User: The target is a DUF448 domain-containing protein from the Terrabacteria group.
Target sequence: MKKIPMRRCLVSGEMLPKKELLRIVKTPDGHLKVDATGKLNGHGGYLKKDFQILEMAIKRKTLEKVFGMPVEATLYEEIKRLI
Starting antibody Fv, numbered sequentially along each chain: VH: EVKLEESGGGLVQPGGSMKLSCAASGFDFGNFEIDWVRQSPEKGLEWVAEIDIILGKLAIHYAESVKGRFTVSRDDSKSSVYLQMNSLRAEDTGIYYCSGSPGDYWGQGTLVTVSA VL: QVVLTQSPGIMSASPGEKVTITCSASSSVVSLYWFQQKPGTSPKLWIYSAPFLNSGVPARFRGSGSGTSYSLTISRMEAEDAATYYCQQYSLDSSTFGGGTKLEIK

Co-folded model of the target and the binder:
Amino acid sequence: MKKIPMRRCLVSGEMLPKKELLRIVKTPDGHLKVDATGKLNGHGGYLKKDFQILEMAIKRKTLEKVFGMPVEATLYEEIKRLI
Amino acid sequence: EVKLEESGGGLVQPGGSMKLSCAASGFDFGNFEIDWVRQSPEKGLEWVAEIDIILGKLAIHYAESVKGRFTVSRDDSKSSVYLQMNSLRAEDTGIYYCSGSPGDYWGQGTLVTVSA
Amino acid sequence: QVVLTQSPGIMSASPGEKVTITCSASSSVVSLYWFQQKPGTSPKLWIYSAPFLNSGVPARFRGSGSGTSYSLTISRMEAEDAATYYCQQYSLDSSTFGGGTKLEIK
Repeated sequence: MKKIPMRRCLVSGEMLPKKELLRIVKTPDGHLKVDATGKLNGHGGYLKKDFQILEMAIKRKTLEKVFGMPVEATLYEEIKRLI
Repeated sequence: EVKLEESGGGLVQPGGSMKLSCAASGFDFGNFEIDWVRQSPEKGLEWVAEIDIILGKLAIHYAESVKGRFTVSRDDSKSSVYLQMNSLRAEDTGIYYCSGSPGDYWGQGTLVTVSA
Repeated sequence: QVVLTQSPGIMSASPGEKVTITCSASSSVVSLYWFQQKPGTSPKLWIYSAPFLNSGVPARFRGSGSGTSYSLTISRMEAEDAATYYCQQYSLDSSTFGGGTKLEIK
């Protein structure tokens, strides 16, 4: 029986199947990107694919606090399109 | 329904201490972030401090004007956040609000007056 | 520390007029928030991380801008829009508010 990869949502703290999450990666050159393929190098965090979770992350500044850098609205708009 | 209520304000002399409380209900602690914001006629709104927990790790920050004098803390068993204020100055006078992230929730404020 | 300067400090608008309130930052910021406050009440989050309207905010409101220059626009002023509006920026370890713009109905 194969184990389904599970990751924790940065906002809700839920353990979810990786396919229900979006990976956000701070690349070595210091940029935040959505990692749709799972292949980008760098340390990442995961968000549940859910509009209310995204809204909470924006208001609470979750990504800024986790990655230690400002987050531009264009990244949030990209995440919204992938939900 | 999320509800926030500040308490503990009052009159205090310069150099004194006071502890404010922010009692919260109707929220998920895993998603709970609190800012302290004060308001005075002279300065308008002024951010004071924040406390958040993200995946078990505290994120705590202070405005430069209060660093070293104010300490924010939380007690999850009482669903409360606290602002310990020491070495108070006249310029700390104002209405103190706690505000919950996602920023939609504000208490009604508690008045702190620092006057000789 | 980022200083936010709001302009104008006070303004009046007639019903139906377009209103624009500005918020200038002393150095570039990546996101800006707007709050509405009416006398005797606590502030309310109005626009978050521009340009996003908070829930329940009428569609006549718009947040825009980038870098050091941001604005809040009301396409058609209504009496209920009379309030003080504050901008706020959040950096990694601190936050600042603008001085406020009091918007009155003529």

Advisor: All structures and binding effects here are presumably reasonable estimates from computation, not measurements.

User: Does L:L92K, in light-chain CDR3, enhance binding?

Advisor: No, predicted binding is essentially unaltered. The leucine rests against the target's E64, G68 and M69, while the lysine finds no lasting partner, so that packing seems dispensable. The starting design remains the baseline.

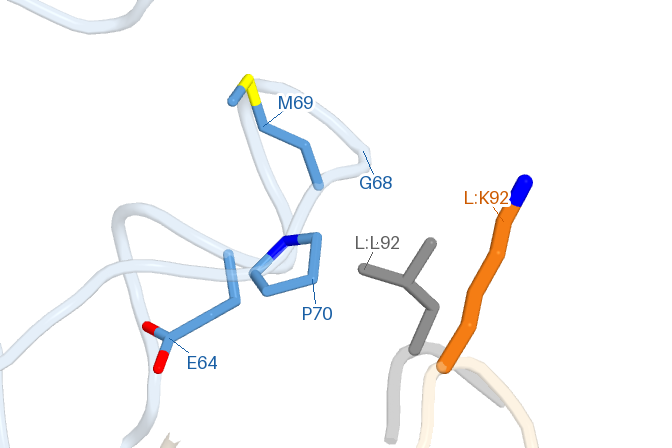
L:L92K near target E64, G68, M69 and P70, with the old side chain gray, the new orange and the target blue. Only one of the repeated predictions is pictured each time, with dashes for its possible hydrogen bonds; a bond that most other predictions lack is treated as absent in the text.

User: If L:N54F went into CDR-L2, would the complex be more or less stable?

Advisor: Much less stable, by prediction. The asparagine hydrogen-bonds to target K59, which phenylalanine cannot do; it lies against E55 instead. H:S101, H:P102 and L:Y48 also lose K59, suggesting that the asparagine helps position this lysine.

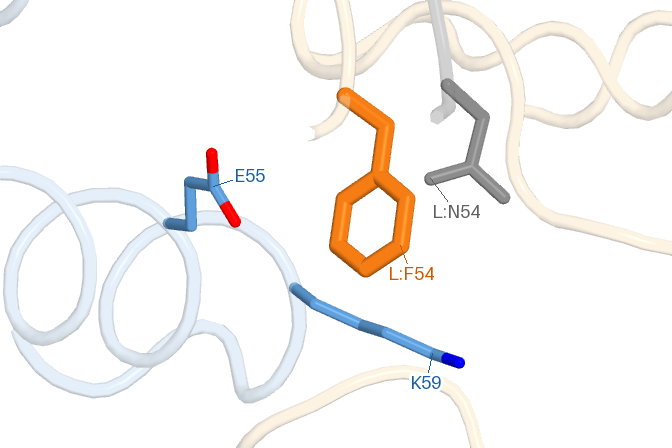
L:N54F with target E55 and K59.

User: What do H:D52W and L:L92G together do to affinity?

Advisor: They raise predicted affinity, and this variant becomes the baseline. In CDR-H2, salt bridges to target R60 and K65 give way to tryptophan packing on K65, whose long hydrocarbon stem can suit a ring. The glycine only grazes E64. Meanwhile H:N31 gains a hydrogen bond to the target's V11 backbone, and H:I54 reaches L10. Neither change can be credited alone.

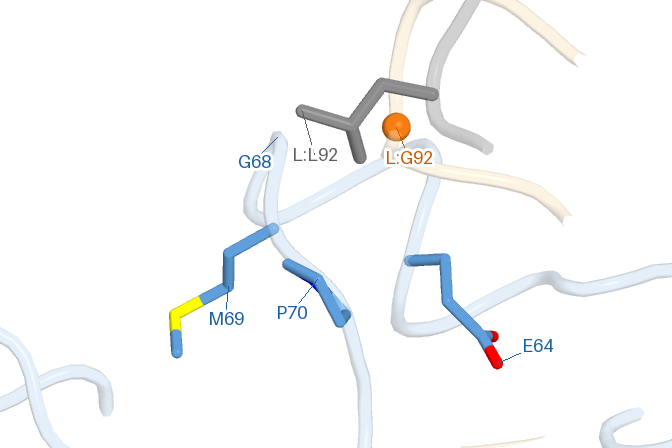
L:L92G with target E64, G68, M69 and P70.

User: Assess whether L:Y33L with L:Y90F damages binding.

Advisor: It does; predicted binding suffers badly. L:Y33 hydrogen-bonds to the target's I58 backbone and lies against K61, and leucine keeps neither contact. L:Y90 touches K61, E64 and K65, but phenylalanine retains only K61. Either tyrosine, or both, may matter.

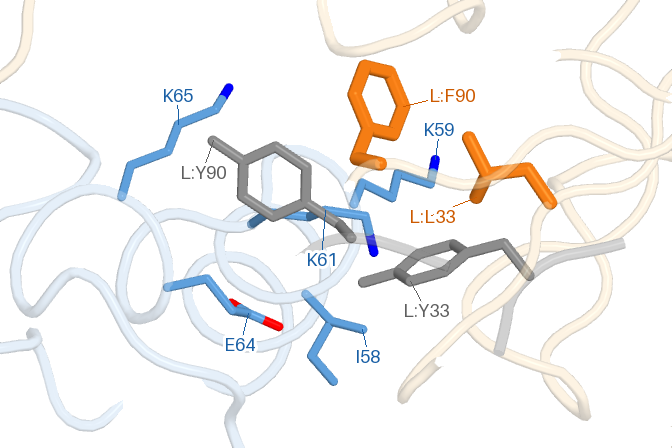
L:Y33L and L:Y90F with target I58, K59, K61, E64 and K65.

User: Does H:D104L, in CDR-H3, enhance binding?

Advisor: No, it sharply reduces predicted binding. The aspartate forms a salt bridge with target K59, which leucine cannot replace. The variant has no reliable placement, so its contacts are unknown.

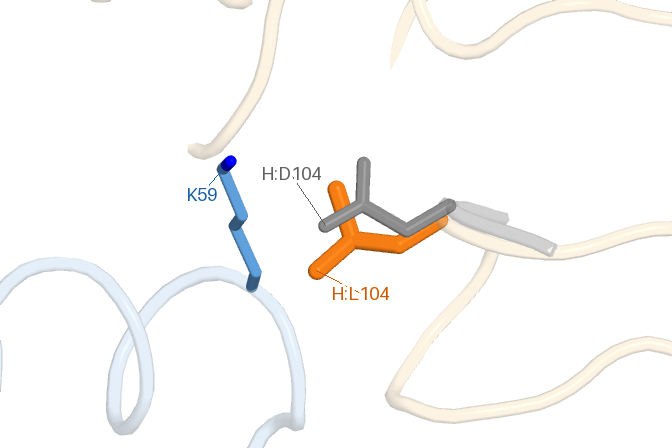
H:D104L laid onto the baseline pose, beside target K59.

User: With H:I54S and L:F52Y, is the complex more or less stable?

Advisor: Far less stable in the prediction, and the binder shifts. H:I54 nestles against target L10, T62, K65 and V66, where serine makes no consistent contact. L:F52 touches I58, whereas the tyrosine meets the target's F51. Lost hydrophobic packing is a plausible cause, though the changes are not separated.

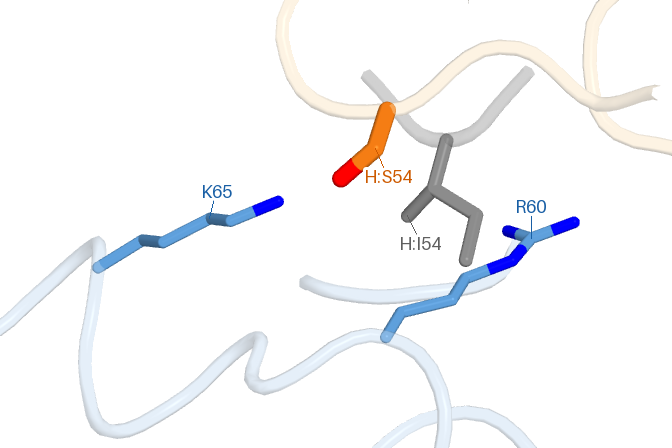
H:I54S near target R60 and K65, with the old binder laid onto the new pose.

User: What does the framework change L:Y48R do to affinity?

Advisor: It greatly lowers predicted affinity, leaving no trustworthy pose. The tyrosine hydrogen-bonds to target E55 and lies along E55, I58 and K59. Arginine could in principle pair with E55, but it gives up the ring and brings positive charge toward K59.

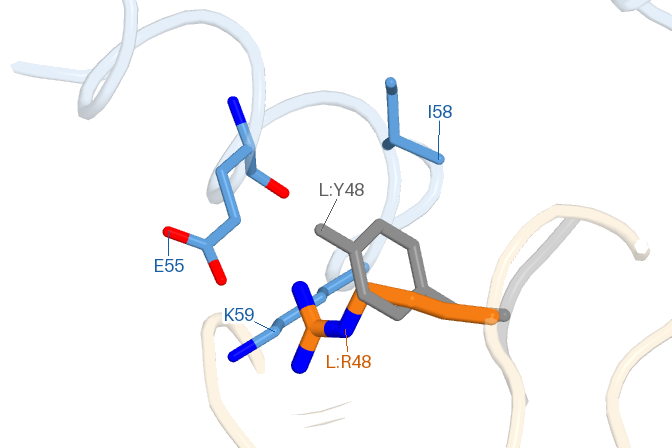
L:Y48R laid onto the baseline pose, with target E55, I58 and K59.

User: Assess whether H:D104Y damages binding.

Advisor: It does; predicted binding suffers severely, again without a dependable pose. Tyrosine, like leucine, cannot form the salt bridge to target K59. Both are also larger than aspartate, so charge, size or both may be responsible.

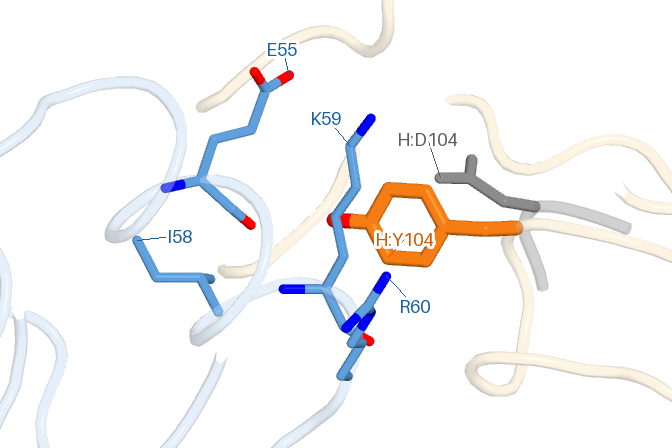
H:D104Y laid onto the baseline pose, with target E55, I58, K59 and R60.

User: Does H:K57G with H:S101R enhance binding?

Advisor: No, predicted binding falls steeply, and the binder docks differently. H:K57 only brushes target K65 and V66, and glycine loses even that. H:S101 sits against R60, while the arginine pairs with E55 and touches M56 but comes close to K59. Repulsion there may contribute.

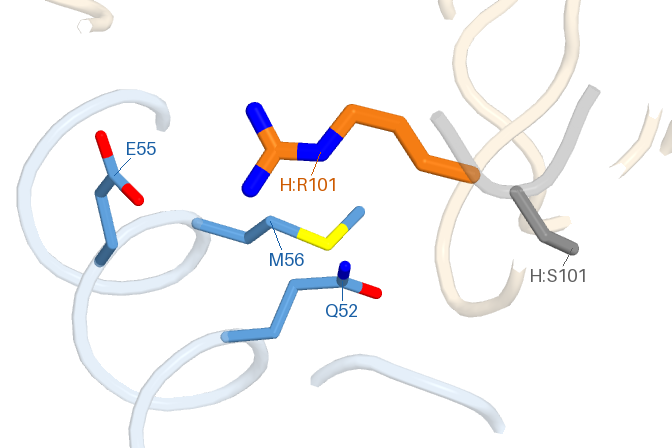
H:S101R near target Q52, E55 and M56, with the old binder laid onto the new pose.

User: If L:S91N went into CDR-L3, would the complex be more or less stable?

Advisor: More stable, by prediction, making this the baseline. The serine has no regular partner, the asparagine just skims target G68, M69 and P70, and L:L45 loses contact with K59. These contacts do not explain the gain.

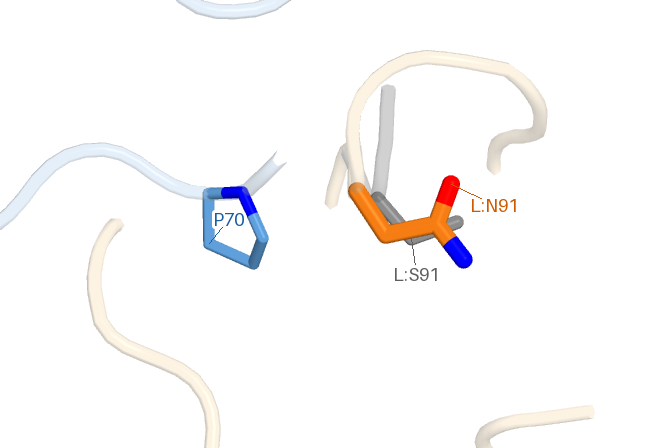
L:S91N beside target P70.

User: What do H:I54P and L:V30T do to affinity?

Advisor: Predicted affinity drops a long way. In CDR-L1, threonine keeps the valine's contacts with target P70, V71 and E72 and adds a hydrogen bond to the V71 backbone. Proline, however, reduces the isoleucine's packing to a faint touch on V66, making it the likelier cause.

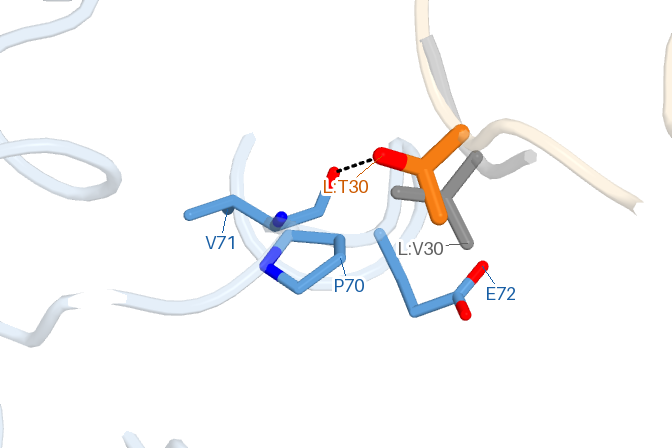
L:V30T with target P70, V71 and E72.

User: Assess whether H:W52Y with H:I54T damages binding.

Advisor: It does; predicted binding suffers heavily, in a different pose. The tyrosine meets target R60 in place of the tryptophan's K65, and threonine scarcely reaches L10. Every replacement of H:I54 so far sheds its packing and fares poorly, though always alongside another change.

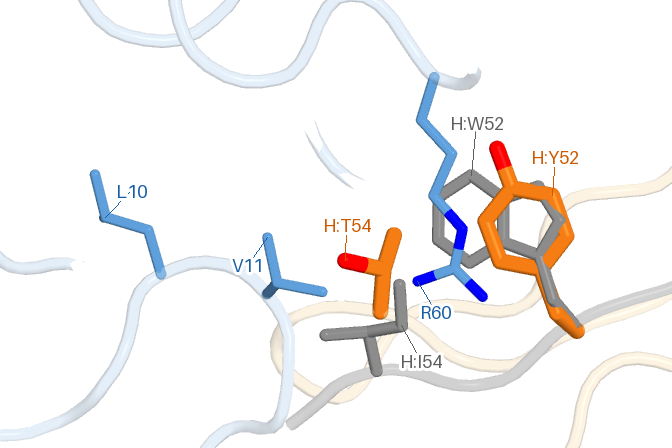
H:W52Y and H:I54T near target L10, V11 and R60, with the old binder laid onto the new pose.

User: Does H:L55M with L:F52L enhance binding?

Advisor: No, it reduces predicted binding. Methionine keeps the contacts with target R8 and L10, and the new leucine rests on I58, which the phenylalanine only brushes in this baseline. H:I54 loses L10, but H:E33 gains a salt bridge to R60, so the cause is unclear.

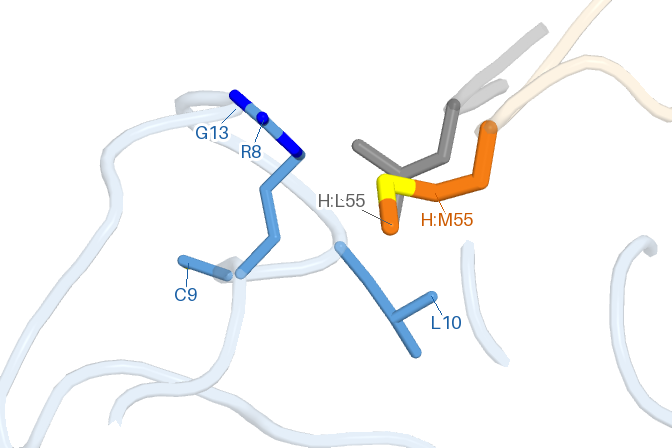
H:L55M with target R8, C9, L10 and G13.

User: With H:P102Y and L:S31F, is the complex more or less stable?

Advisor: Considerably less stable, as modelled. The proline touches target R60, while tyrosine spreads across K59, R60, K61 and K65 and adds hydrogen bonds. Phenylalanine lies on V71 and Y76, where serine makes little contact. Yet H:E33 loses its packing on R60 and K65, and H:I54 loses L10, so the added bulk may displace more useful contacts.

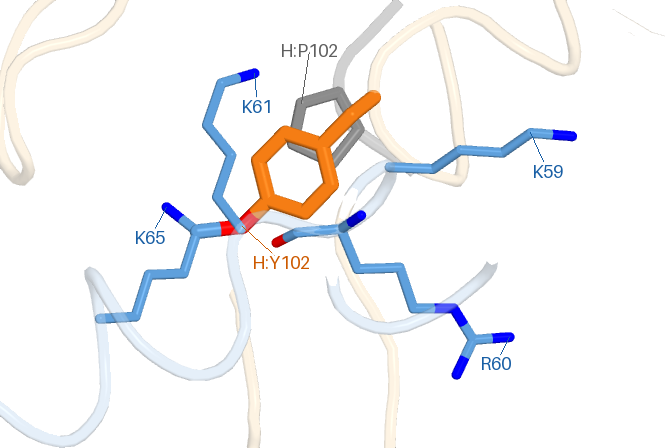
H:P102Y with target K59, R60, K61 and K65.

User: What do H:E33D and L:V30G do to affinity?

Advisor: They raise predicted affinity, and the variant becomes the baseline. In CDR-H1, glutamate forms a salt bridge with target K65, while the shorter aspartate pairs with both R60 and K65. Glycine trades packing on P70, V71 and E72 for a backbone-to-backbone hydrogen bond with A73, perhaps by allowing a closer approach. H:N31 also gains a hydrogen bond to R60. Either change could drive the improvement.

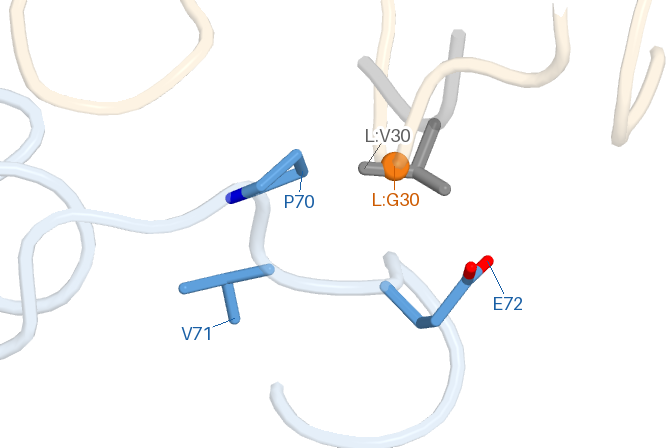
L:V30G with target P70, V71 and E72.

User: Assess whether H:L55K with L:S31G damages binding.

Advisor: It doesn't; predicted binding is stable, and the baseline stands. Lysine keeps target L10 but loses R8, while glycine replaces the serine's glancing contacts with a backbone hydrogen bond to V71. H:N31 loses V11 and H:I54 loses L10, so gains and losses may cancel.

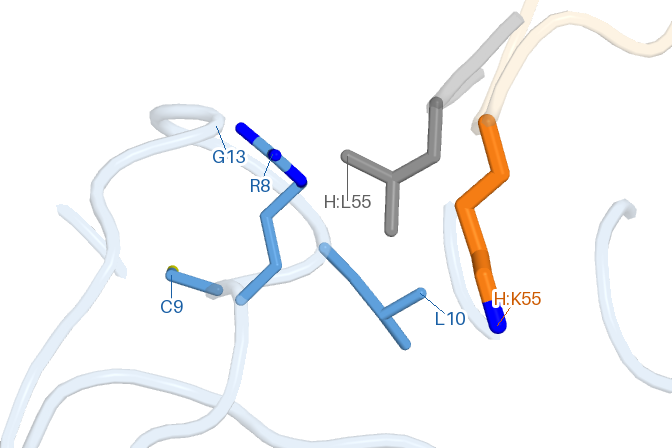
H:L55K with target R8, C9, L10 and G13.

User: Does H:N31Q enhance binding?

Advisor: No, predicted binding is about the same. The asparagine hydrogen-bonds to target R60 and the V11 backbone, whereas glutamine hardly reaches R60. New contacts with R60 from H:P102 and the H:I53 backbone may compensate. The baseline is kept.

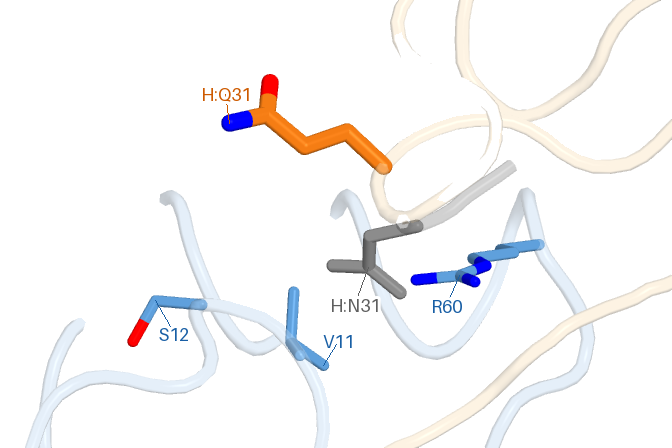
H:N31Q with target V11, S12 and R60.

User: Which design is best overall?

Advisor: The one carrying H:E33D, H:D52W, L:V30G, L:S91N and L:L92G. It is predicted to bind far better than the start, with a confidently modelled interface.
Its sequence: VH: EVKLEESGGGLVQPGGSMKLSCAASGFDFGNFDIDWVRQSPEKGLEWVAEIWIILGKLAIHYAESVKGRFTVSRDDSKSSVYLQMNSLRAEDTGIYYCSGSPGDYWGQGTLVTVSA VL: QVVLTQSPGIMSASPGEKVTITCSASSSVGSLYWFQQKPGTSPKLWIYSAPFLNSGVPARFRGSGSGTSYSLTISRMEAEDAATYYCQQYNGDSSTFGGGTKLEIK

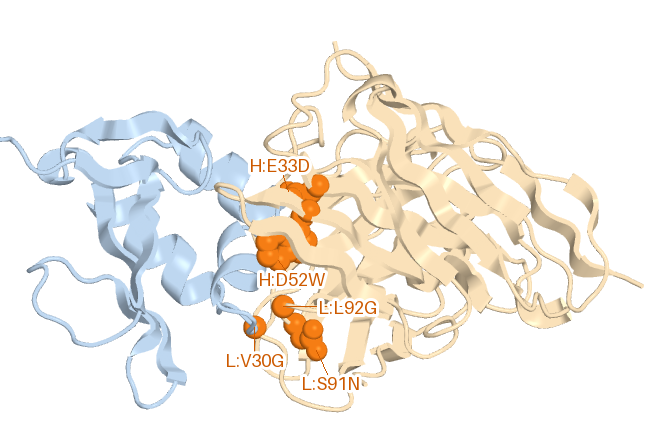
The final complex, target pale blue and binder pale orange, with changed side chains as orange spheres.

User: What does this target want from a binder?

Advisor: The predictions favor acidic, polar and aromatic partners for its basic helical stretch. Target K59 is served by L:N54, L:Y48 and, in an earlier baseline, H:D104; replacing any of these alone is very costly. Target R60 and K65 pair with H:D33, and H:W52 lies against K65.

The predictions also favor hydrophobic H:I54 against target L10, T62, K65 and V66, tyrosines at L:33 and L:90 around K61, and glycine at L:30 near A73, though that evidence comes from paired changes. Asparagine is preferred to serine at L:91, while L:92 and H:31 tolerate the substitutions tried.

They argue against positive charge near K59, bulky residues in CDR-H3, and adding contacts at the expense of established ones.